# Shaping a nanobody against the mannitol operon repressor

A phenylalanine stands out from one helix of the mannitol operon repressor of Gammaproteobacteria, offering its ring to the loops of a nanobody. The site around it mixes aliphatic, amide and acidic side chains. All structures and binding effects described here are computed predictions, and none is an experimental result.

Target sequence: MKLSEKDFEDFTEVLLKNTAELCPPEEQEIVKKITSFRQVLIEESDRGCALMAVAFIDELLIDLLKAYFIENEALIGRMLSSSGSLGSFSSRIDMAYALGLMSKNVVHDLNILRKIRNDFAHVSKPLTFEEDGLRSRCFALAVMPFPAGLKARSRFCRSMVIAANEIEFARLDLTKCQVRANYNGEKTATSLNELKKFVEDRFSVDLSNSI

Starting nanobody: QVQLVESGGGLVQPGGSLRLSCVASGFTDSGGSNVSMGWFRQAPGKEREGLSRIGLNNGGPTSYSDSVKGRFTISRDNAKNTVYLQMNSLKPEDTAVYYCARREFFFSSNFAQLYWGQGTQVTVSS

Backbone model:
Amino acid sequence: MKLSEKDFEDFTEVLLKNTAELCPPEEQEIVKKITSFRQVLIEESDRGCALMAVAFIDELLIDLLKAYFIENEALIGRMLSSSGSLGSFSSRIDMAYALGLMSKNVVHDLNILRKIRNDFAHVSKPLTFEEDGLRSRCFALAVMPFPAGLKARSRFCRSMVIAANEIEFARLDLTKCQVRANYNGEKTATSLNELKKFVEDRFSVDLSNSI
Amino acid sequence: QVQLVESGGGLVQPGGSLRLSCVASGFTDSGGSNVSMGWFRQAPGKEREGLSRIGLNNGGPTSYSDSVKGRFTISRDNAKNTVYLQMNSLKPEDTAVYYCARREFFFSSNFAQLYWGQGTQVTVSS
């Protein structure tokens, strides 16, 4: 069943209004973002759905990692660029998991979504979620127990929405890393000079150029 | 059945302190939801006002309304399924019925469910 764009916007507004006391402003933005994206996917082909969903999730992962890492736009930007150490979807999944920002079963499903996206990226085949290989991947999704009759595309989209929500709520709930205070080199220099003076006095030597 | 029960209300002088407790019972674990609990209040003739919220997952972030920031502190004890509101430097305008609320946000449906307690009266008066 397809709703018009206007009808879907009206439903979303009713939903948000009826739950306003349940969702503070930052959580309302999560609801709006994910709900709007689901609407975009309704009319997409299976290929379009898979490619767009992974791109959406990857954008959320980038925002999660930026929110977690120290405040250094140039460095973090270089790391997340396509040539950086976190330049791929798979590397960003691994980093978020290693930092404890995502659960094991969400990571399991994200890796399956990644493989599904890769299968659809092959432009020479008219693929659907119901092709044997793709269907099998969707049926391996495990973030929740799916009803036995649920179709492959629906399993994909539910796993995507669950992952999107986990990532976004983790972004709101995390404690950002802080840059370590500068090393106190002046205290070190003072301590070394005091040691030097102690040794000079104790042993009647001149260490002016040694320490 | 699911239930939220507030306690710790009463009469207190201006400048005094009270500690409210909210015990949650009957809620089943759900791996598919993000859970927070919070405190609201409603004074006679006024609309319900959100005061404070604490997340029950992971880091347990807290937030406060401007009207109580610095005076009220929310905390939790997950082992006892209890959330507390420590109220210090109480003023006559803090007089209200105080309600505990629990919000469950279900990731799969992108929906939230809110549960309310029965309320406990707090009166700040000379």
């Amino acid at each position: 069943m397809k709703l018009s764009e206007k009808d879907f916007e009206d439903f979303t507004e009713v939903l948000l209004k009826n739950t306003a006391e349940l969702c503070p402003p930052e959580e309302q933005e999560i609801v709006k973002k994910i709900t709007s994206f689901r609407q975009v996917l309704i009319e997409e082909s299976d290929r379009g759905c898979a490619l767009m969903a992974v791109a959406f999730i990857d954008e959320l992962l980038i925002d999660l990692l930026k929110a977690y890492f120290i405040e250094n736009e140039a460095l973090i930007g270089r790391m997340l660029s396509s040539s950086g150490s976190l330049g791929s979807f798979s590397s960003r999944i691994d980093m978020a998991y290693a930092l404890g920002l995502m659960s094991k079963n969400v990571v399991h499903d994200l890796n399956i979504l990644r493989k599904i996206r890769n299968d659809f990226a092959h432009v020479s085949k008219p693929l659907t979620f119901e092709e044997d290989g793709l269907r099998s991947r969707c049926f391996a999704l495990a973030v929740m127990p799916f009803p036995a009759g649920l179709k492959a595309r629906s399993r994909f989209c539910r796993s995507m929405v669950i992952a999107a929500n986990e990532i976004e709520f983790a972004r709101l709930d995390l404690t950002k890393c802080q840059v370590r205070a500068n090393y106190n080199g002046e205290k070190t220099a003072t301590s070394l000079n005091e040691l030097k003076k102690f040794v000079e006095d104790r042993f009647s030597v001149d260490l002016s150029n040694s320490i | 059945q699911v239930q939220l029960v507030e306690s710790g209300g009463g009469l207190v002088q201006p400048g005094g302190s009270l500690r409210l407790s909210c015990v949650a019972s009957g809620f089943t674990d759900s791996g598919g939801s993000n859970v927070s609990m919070g405190w609201f209040r409603q004074a006679p003739g006024k609309e319900r006002e959100g005061l404070s919220r604490i997340g029950l997952n992971n880091g347990g972030p807290t937030s406060y309304s401007d009207s109580v920031k610095g005076r009220f502190t929310i905390s939790r004890d997950n082992a006892k399924n209890t959330v507390y509101l420590q109220m210090n430097s109480l003023k006559p305008e803090d007089t209200a019925v105080y309600y505990c609320a629990r919000r469950e946000f279900f990731f799969s449906s992108n929906f939230a469910q809110l549960y309310w307690g029965q309320g406990t009266q707090v009166t700040v008066s000379s």

Numbering runs sequentially along each chain, with no antibody scheme applied. CDR1, CDR2 and CDR3 are the nanobody's binding loops. Each round mutates the reference, meaning the best design so far, and mutations are carried forward only when the variant outranks it.

## The CDR2 and CDR3 loops

Problem 1. What follows when binder Asn57 goes to Gly in CDR2 and Leu114 to Ile in CDR3?

Solution. The variant ranks far better and becomes the reference. Gly57 grazes target Asp173, where Asn57 had no lasting contact, and Ile114 rests on target Leu22 as leucine did. Binder Ser33 now meets target Phe169 and Asp173, binder Asn58 gains a backbone hydrogen bond to Asp173, and binder Asn34 loses its packing against Phe169. Glycine's flexibility may help CDR2 settle, but neither mutation is tested alone.

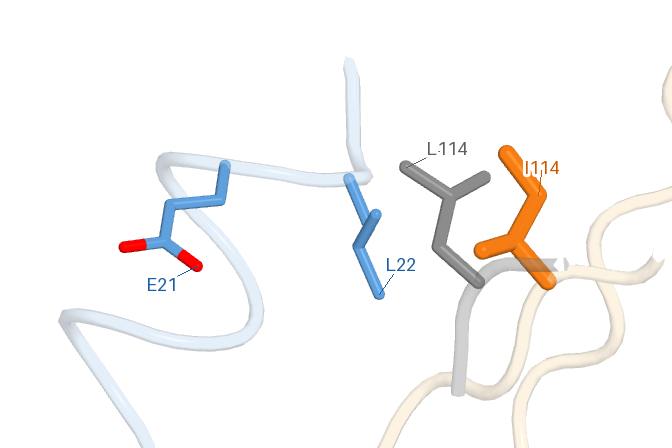
Leu114 to Ile, with the old side chain in gray, the new one in orange, and target Glu21 and Leu22 in blue. Each close-up shows one of several predicted models, with close polar atoms joined by dashes; only those that persist from model to model count as bonds in the text.

Problem 2. How does the binder fare with Gly59 to Asn in CDR2 and Ser108 to Thr in CDR3?

Solution. Predicted binding is far weaker. Asn59 adds contacts with target Leu174 and Thr175 but lacks glycine's backbone-to-backbone hydrogen bond with Asp173. Thr108 stays on target Ile162 and gains a backbone hydrogen bond to Arg38, while binder Ala112 loses its bond to target Asn18. The lost backbone bonds may outweigh the gains, though the two mutations cannot be separated.

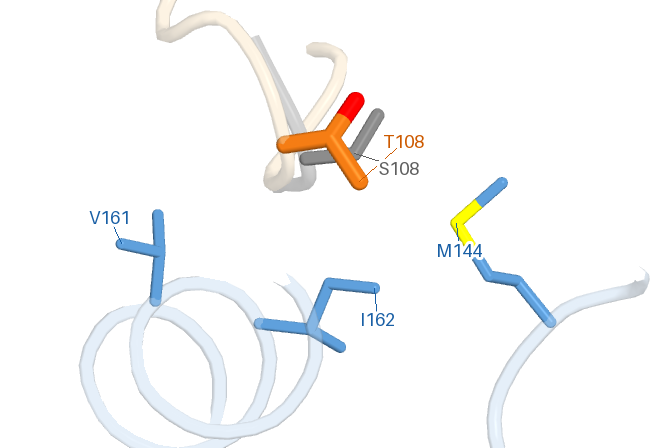
Ser108 to Thr beside target Met144, Val161 and Ile162.

## The CDR1 edge

Problem 3. What does binder Asp29 to Tyr do in CDR1?

Solution. It ranks far worse. Asp29 has no persistent target contact, yet with tyrosine the binder cannot be placed reliably. The contacts do not explain this result.

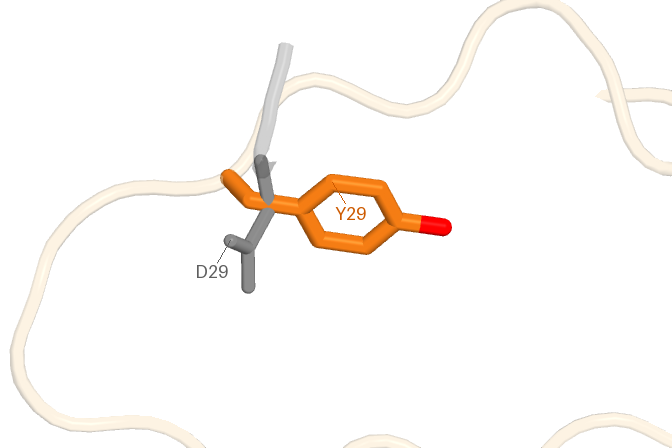
Asp29 to Tyr, with no target residue near enough to draw.

Problem 4. Where does binder Asn34 to Phe, also in CDR1, rank?

Solution. It ranks worse than the reference. Asparagine only brushes target Phe169, whereas the new ring lies against Glu27, Phe169 and Asp173. However, binder Ser33 loses Phe169 and Asp173, and binder Phe105 leaves target Cys23. The bulky ring seems to gain its contacts at its neighbours' expense.

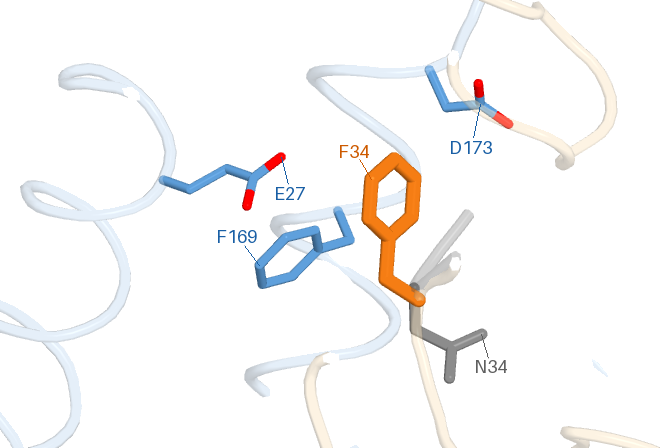
Asn34 to Phe among target Glu27, Phe169 and Asp173.

## CDR2 and the acidic residues

Problem 5. What is the effect of binder Pro61 to Lys in CDR2?

Solution. Predicted binding is stronger, and Lys61 joins the reference. Proline skims target Leu172 and Asp173, while lysine lies against Asp173 and hydrogen-bonds to the Leu174 backbone. A long, flexible hydrogen-bond donor plausibly suits this helix end. The gain comes despite lost contacts between binder Gly60, Arg103 and Asn110 and target Asp173, Cys23 and Val31, respectively.

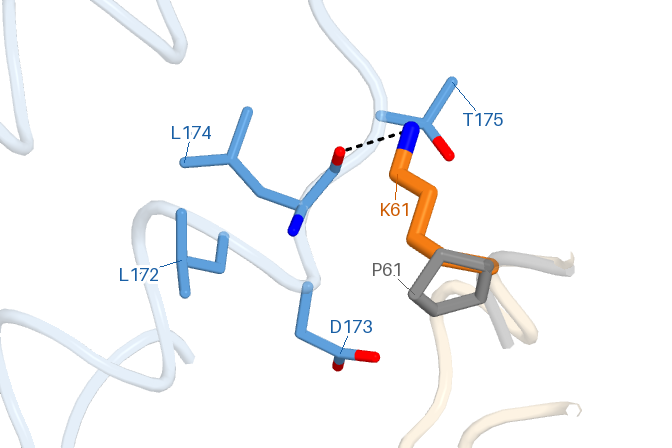
Pro61 to Lys alongside target Leu172, Asp173, Leu174 and Thr175.

Problem 6. How does binder Arg53 to Leu in CDR2 compare with the reference?

Solution. The design ranks worse. Leucine keeps arginine's contact with target Pro24 but, being uncharged, cannot form its salt bridge to Glu27. Binder Lys61 also loses its hold on target Asp173 and Leu174. New packing of binder Arg103 against target Leu22 apparently does not compensate.

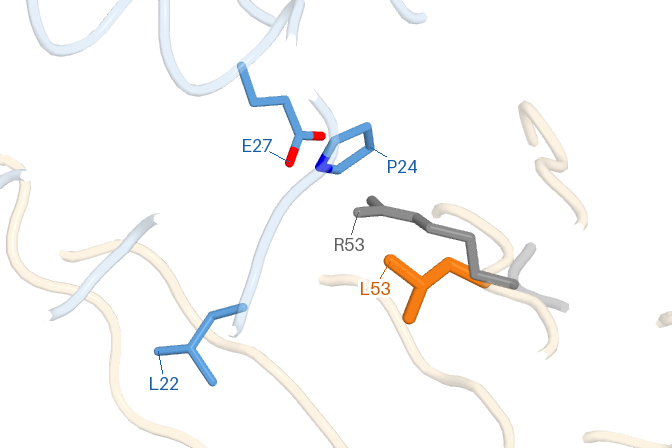
Arg53 to Leu near target Leu22, Pro24 and Glu27.

Problem 7. What happens when binder Arg53 to His in CDR2 accompanies Ile114 to Thr in CDR3?

Solution. The pair ranks far worse. His53 lacks the salt bridge to target Glu27 and only grazes Leu22 and Pro24. The smaller, more polar Thr114 hardly reaches target Leu22, which binder Ala112 also leaves. Lost charge pairing and thinner hydrophobic cover may both contribute.

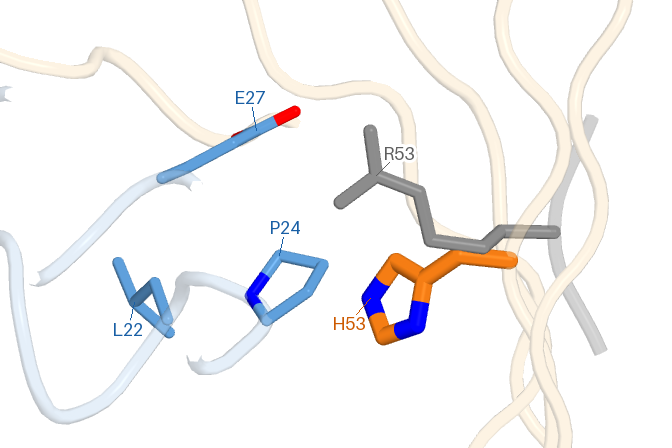
Arg53 to His with target Leu22, Pro24 and Glu27.

## CDR3 against the helices

Problem 8. What comes of binder Asn110 to Phe in CDR3?

Solution. Predicted binding is much weaker. Asn110 hydrogen-bonds to target Asn165, and the variant has no dependable modelled position. A phenyl ring cannot make that bond and may be too large for the space.

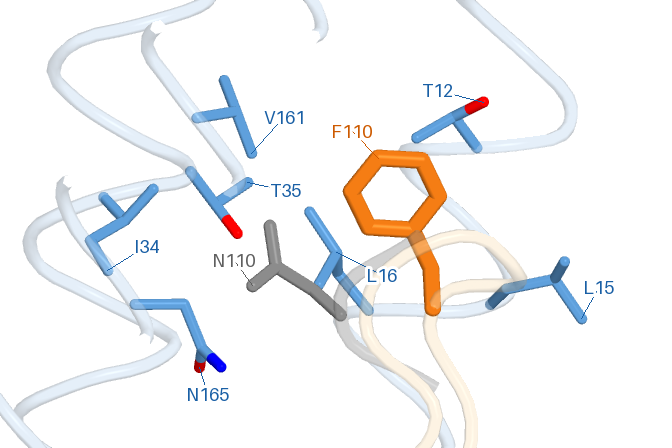
Asn110 to Phe amid target Leu15, Ile34, Thr35 and Asn165.

Problem 9. How do binder Arg53 to Tyr in CDR2 and Phe105 to Leu in CDR3 rank together?

Solution. They rank worse. Tyr53 lies against target Cys23 and Pro24 but gives up the Glu27 salt bridge. Leu105 keeps target Val31 and Phe169 while losing Cys23. The missing charge would fit the other mutations at position 53, but the share of Leu105 is unknown.

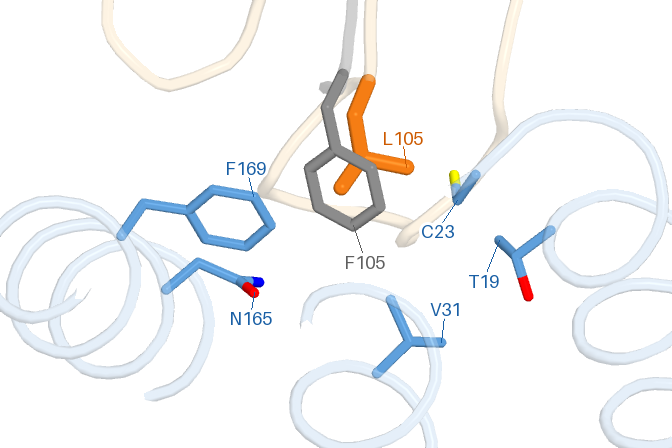
Phe105 to Leu near target Cys23, Val31 and Phe169.

Problem 10. What does binder Phe105 to Ile do in CDR3?

Solution. It ranks better, so Ile105 is carried forward. Isoleucine retains target Cys23 and Phe169 and releases Val31, while binder Asn110 gains packing against target Leu15 and Val31. The compact, branched side chain may let the neighbouring stretch of loop sit closer.

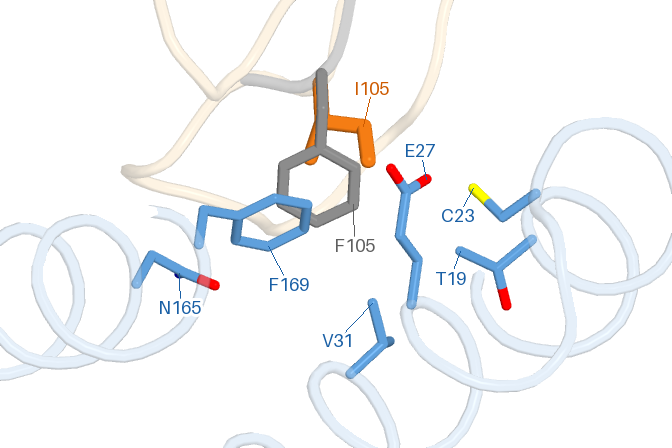
Phe105 to Ile surrounded by target Cys23, Glu27, Val31 and Phe169.

## Around target Leu15 and Leu22

Problem 11. How does the binder respond to Phe111 to Gln in CDR3?

Solution. Its predicted binding becomes far weaker. The ring covers target Leu15 and Asn18, whereas glutamine makes only glancing contact with Leu15. A polar amide is probably a poor substitute for a broad nonpolar face here.

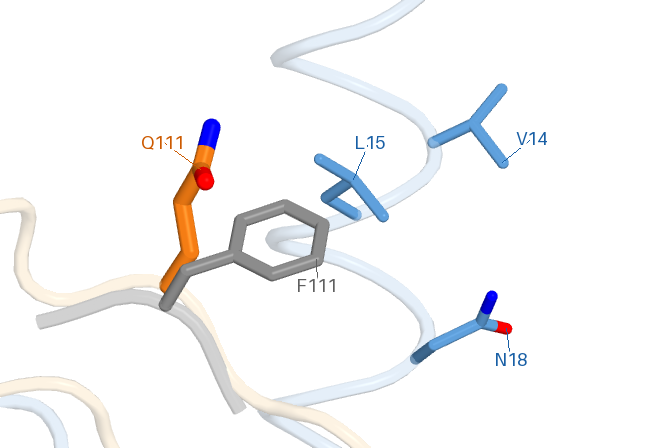
Phe111 to Gln beside target Val14, Leu15 and Asn18.

Problem 12. What results from combining binder Arg53 to Leu in CDR2 with Ile114 to Thr in CDR3?

Solution. The combination ranks far worse. In this reference Arg53 touches target Pro24 without the salt bridge, and leucine does likewise. Thr114 still meets target Leu22 and binder Phe40 joins it, but binder Ala112 loses its packing there and Arg103 its bond to the Leu22 backbone. The drop exceeds that of Arg53 to Leu alone, suggesting a cost from threonine, although the reference has since changed.

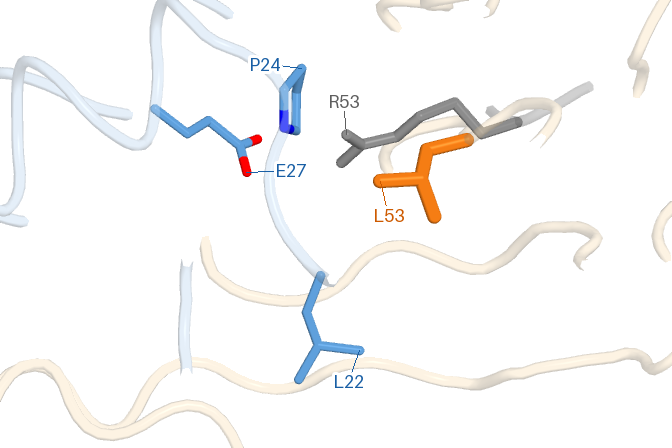
Arg53 to Leu shown against target Leu22, Pro24 and Glu27.

Problem 13. Where does the binder stand after Lys61 to Phe in CDR2 and Asn110 to Leu in CDR3?

Solution. It ranks far worse, and no trustworthy arrangement of the complex emerges. In the reference, Lys61 bonds to the backbone of target Leu174, and Asn110 bonds to target Asn165 while touching Leu15 and Val31. Neither nonpolar side chain can supply such hydrogen bonds, so either or both could be responsible.

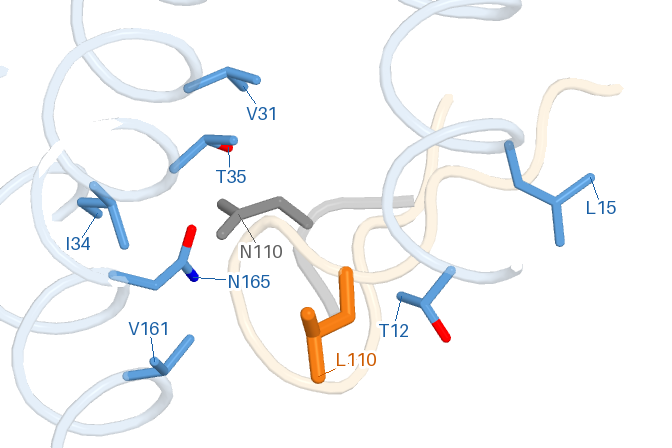
Asn110 to Leu among target Leu15, Val31, Thr35 and Asn165.

Problem 14. What do binder Arg103 to Ser and Ala112 to Pro, both in CDR3, do together?

Solution. They leave predicted binding far weaker and the binder's placement uncertain. Arg103 normally pairs with target Glu27, lies on Leu22 and bonds to its backbone. Ala112 touches target Leu22 and makes a backbone hydrogen bond to Asn18. Serine lacks arginine's reach and charge, and proline has no backbone amide hydrogen, so each is a plausible cause.

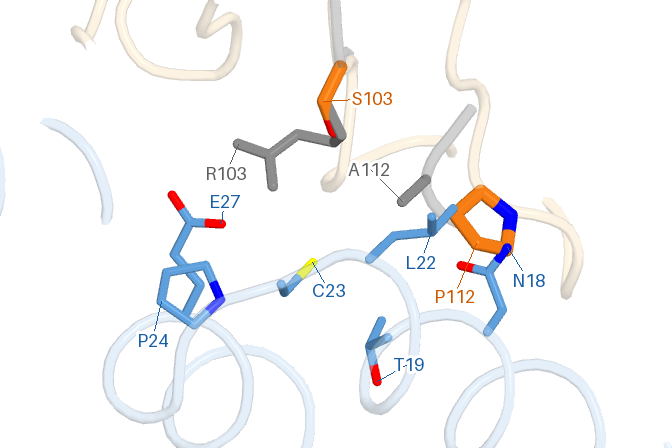
Arg103 to Ser and Ala112 to Pro, laid onto the reference's pose near target Asn18, Leu22 and Glu27.

## The CDR3 side chains across the site

Problem 15. How does binder Phe107 to Leu in CDR3 fare?

Solution. Predicted binding is weaker. Leucine touches the same target residues, Ile162, Asn165, Glu166 and Phe169, and keeps the backbone hydrogen bond to Asn165. These contacts do not explain the drop. The ring may fill the surface more completely, and binder Asn110 does lose target Leu15.

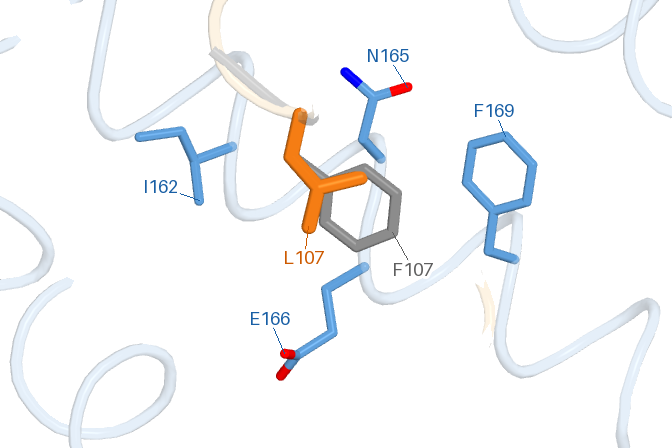
Phe107 to Leu against target Ile162, Asn165, Glu166 and Phe169.

Problem 16. What is the outcome of binder Ala112 to His in CDR3?

Solution. The variant ranks far worse. Histidine reaches target Leu15 and hydrogen-bonds to Thr19, but forfeits alanine's backbone bond to Asn18 and its packing on Leu22. Binder Ile105 and Asn110 also lose target Cys23 and Leu15, respectively. Despite some gains elsewhere, the larger residue probably pushes the loop out of position.

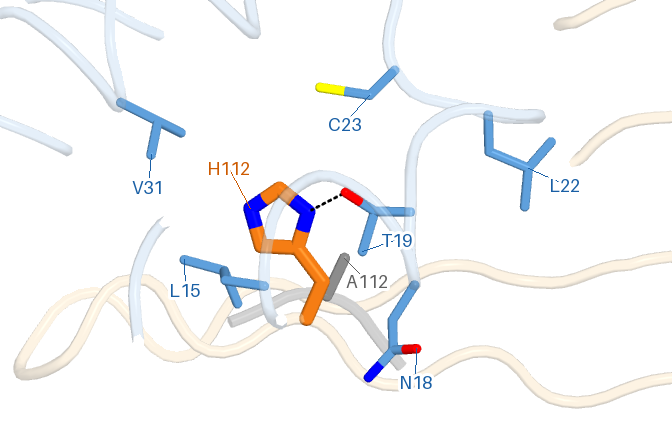
Ala112 to His near target Leu15, Asn18, Thr19 and Leu22.

Problem 17. What follows from binder Phe111 to Pro in CDR3?

Solution. Predicted binding is much weaker, and the complex cannot be modelled with confidence. Proline removes the aromatic ring that covers target Leu15 and Asn18, and it also constrains the backbone. Together with the glutamine result, this suggests that the ring's packing matters.

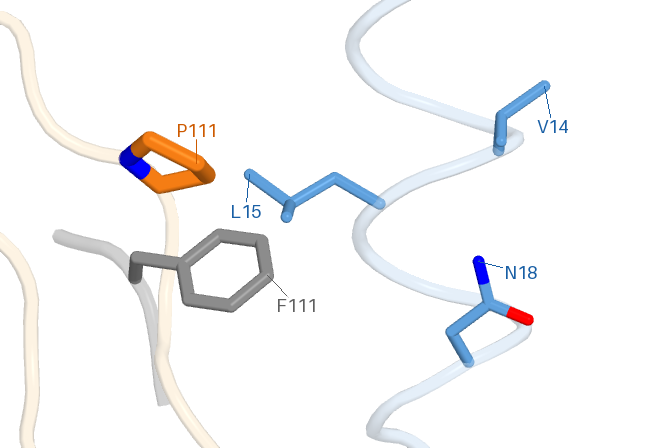
Phe111 to Pro with target Val14, Leu15 and Asn18.

## The whole interface

The best design overall comes from round 10. It carries Asn57 to Gly, Pro61 to Lys, Phe105 to Ile and Leu114 to Ile, ranks far better than the start, and has a confidently predicted interface.

Its sequence: QVQLVESGGGLVQPGGSLRLSCVASGFTDSGGSNVSMGWFRQAPGKEREGLSRIGLGNGGKTSYSDSVKGRFTISRDNAKNTVYLQMNSLKPEDTAVYYCARREIFFSSNFAQIYWGQGTQVTVSS

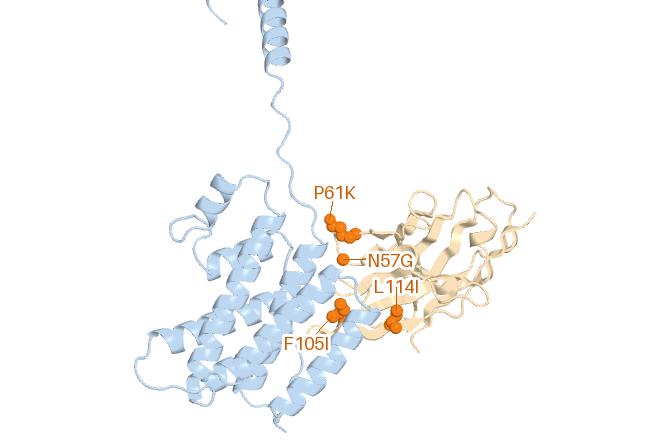
The whole complex, with the target in pale blue, the binder in pale orange and the side chains that differ from the start as orange spheres.

The predictions favor a binder whose CDR3 carries most of the interface, with nonpolar side chains matched in size to each spot. Aromatic Phe107 suits the target helix from Ile162 to Phe169, and Phe111 suits target Leu15 and Asn18. Compact Ile105 fits against target Cys23 and Phe169, while small Ala112 and aliphatic Ile114 cover target Leu22.

Among polar binder residues, they favor Asn110 as a partner for target Asn165, and arginines at 53 and 103 near target Glu27, although Arg103 is mutated only as part of a pair. In CDR2, Lys61 reaches the backbone of target Leu174, and the backbones of Asn58 and Gly59 hold target Asp173, possibly helped by Gly57. In CDR1, small Ser33 rests against target Phe169 and Asp173.

The predictions disfavor bulky rings at binder positions 34 and 112, tyrosine at 29, large nonpolar residues at 110, replacement of Arg53, loss of the rings at 107 and 111, and probably threonine at 114. They also argue against adding contacts at the cost of the backbone hydrogen bond from binder Ala112 to target Asn18.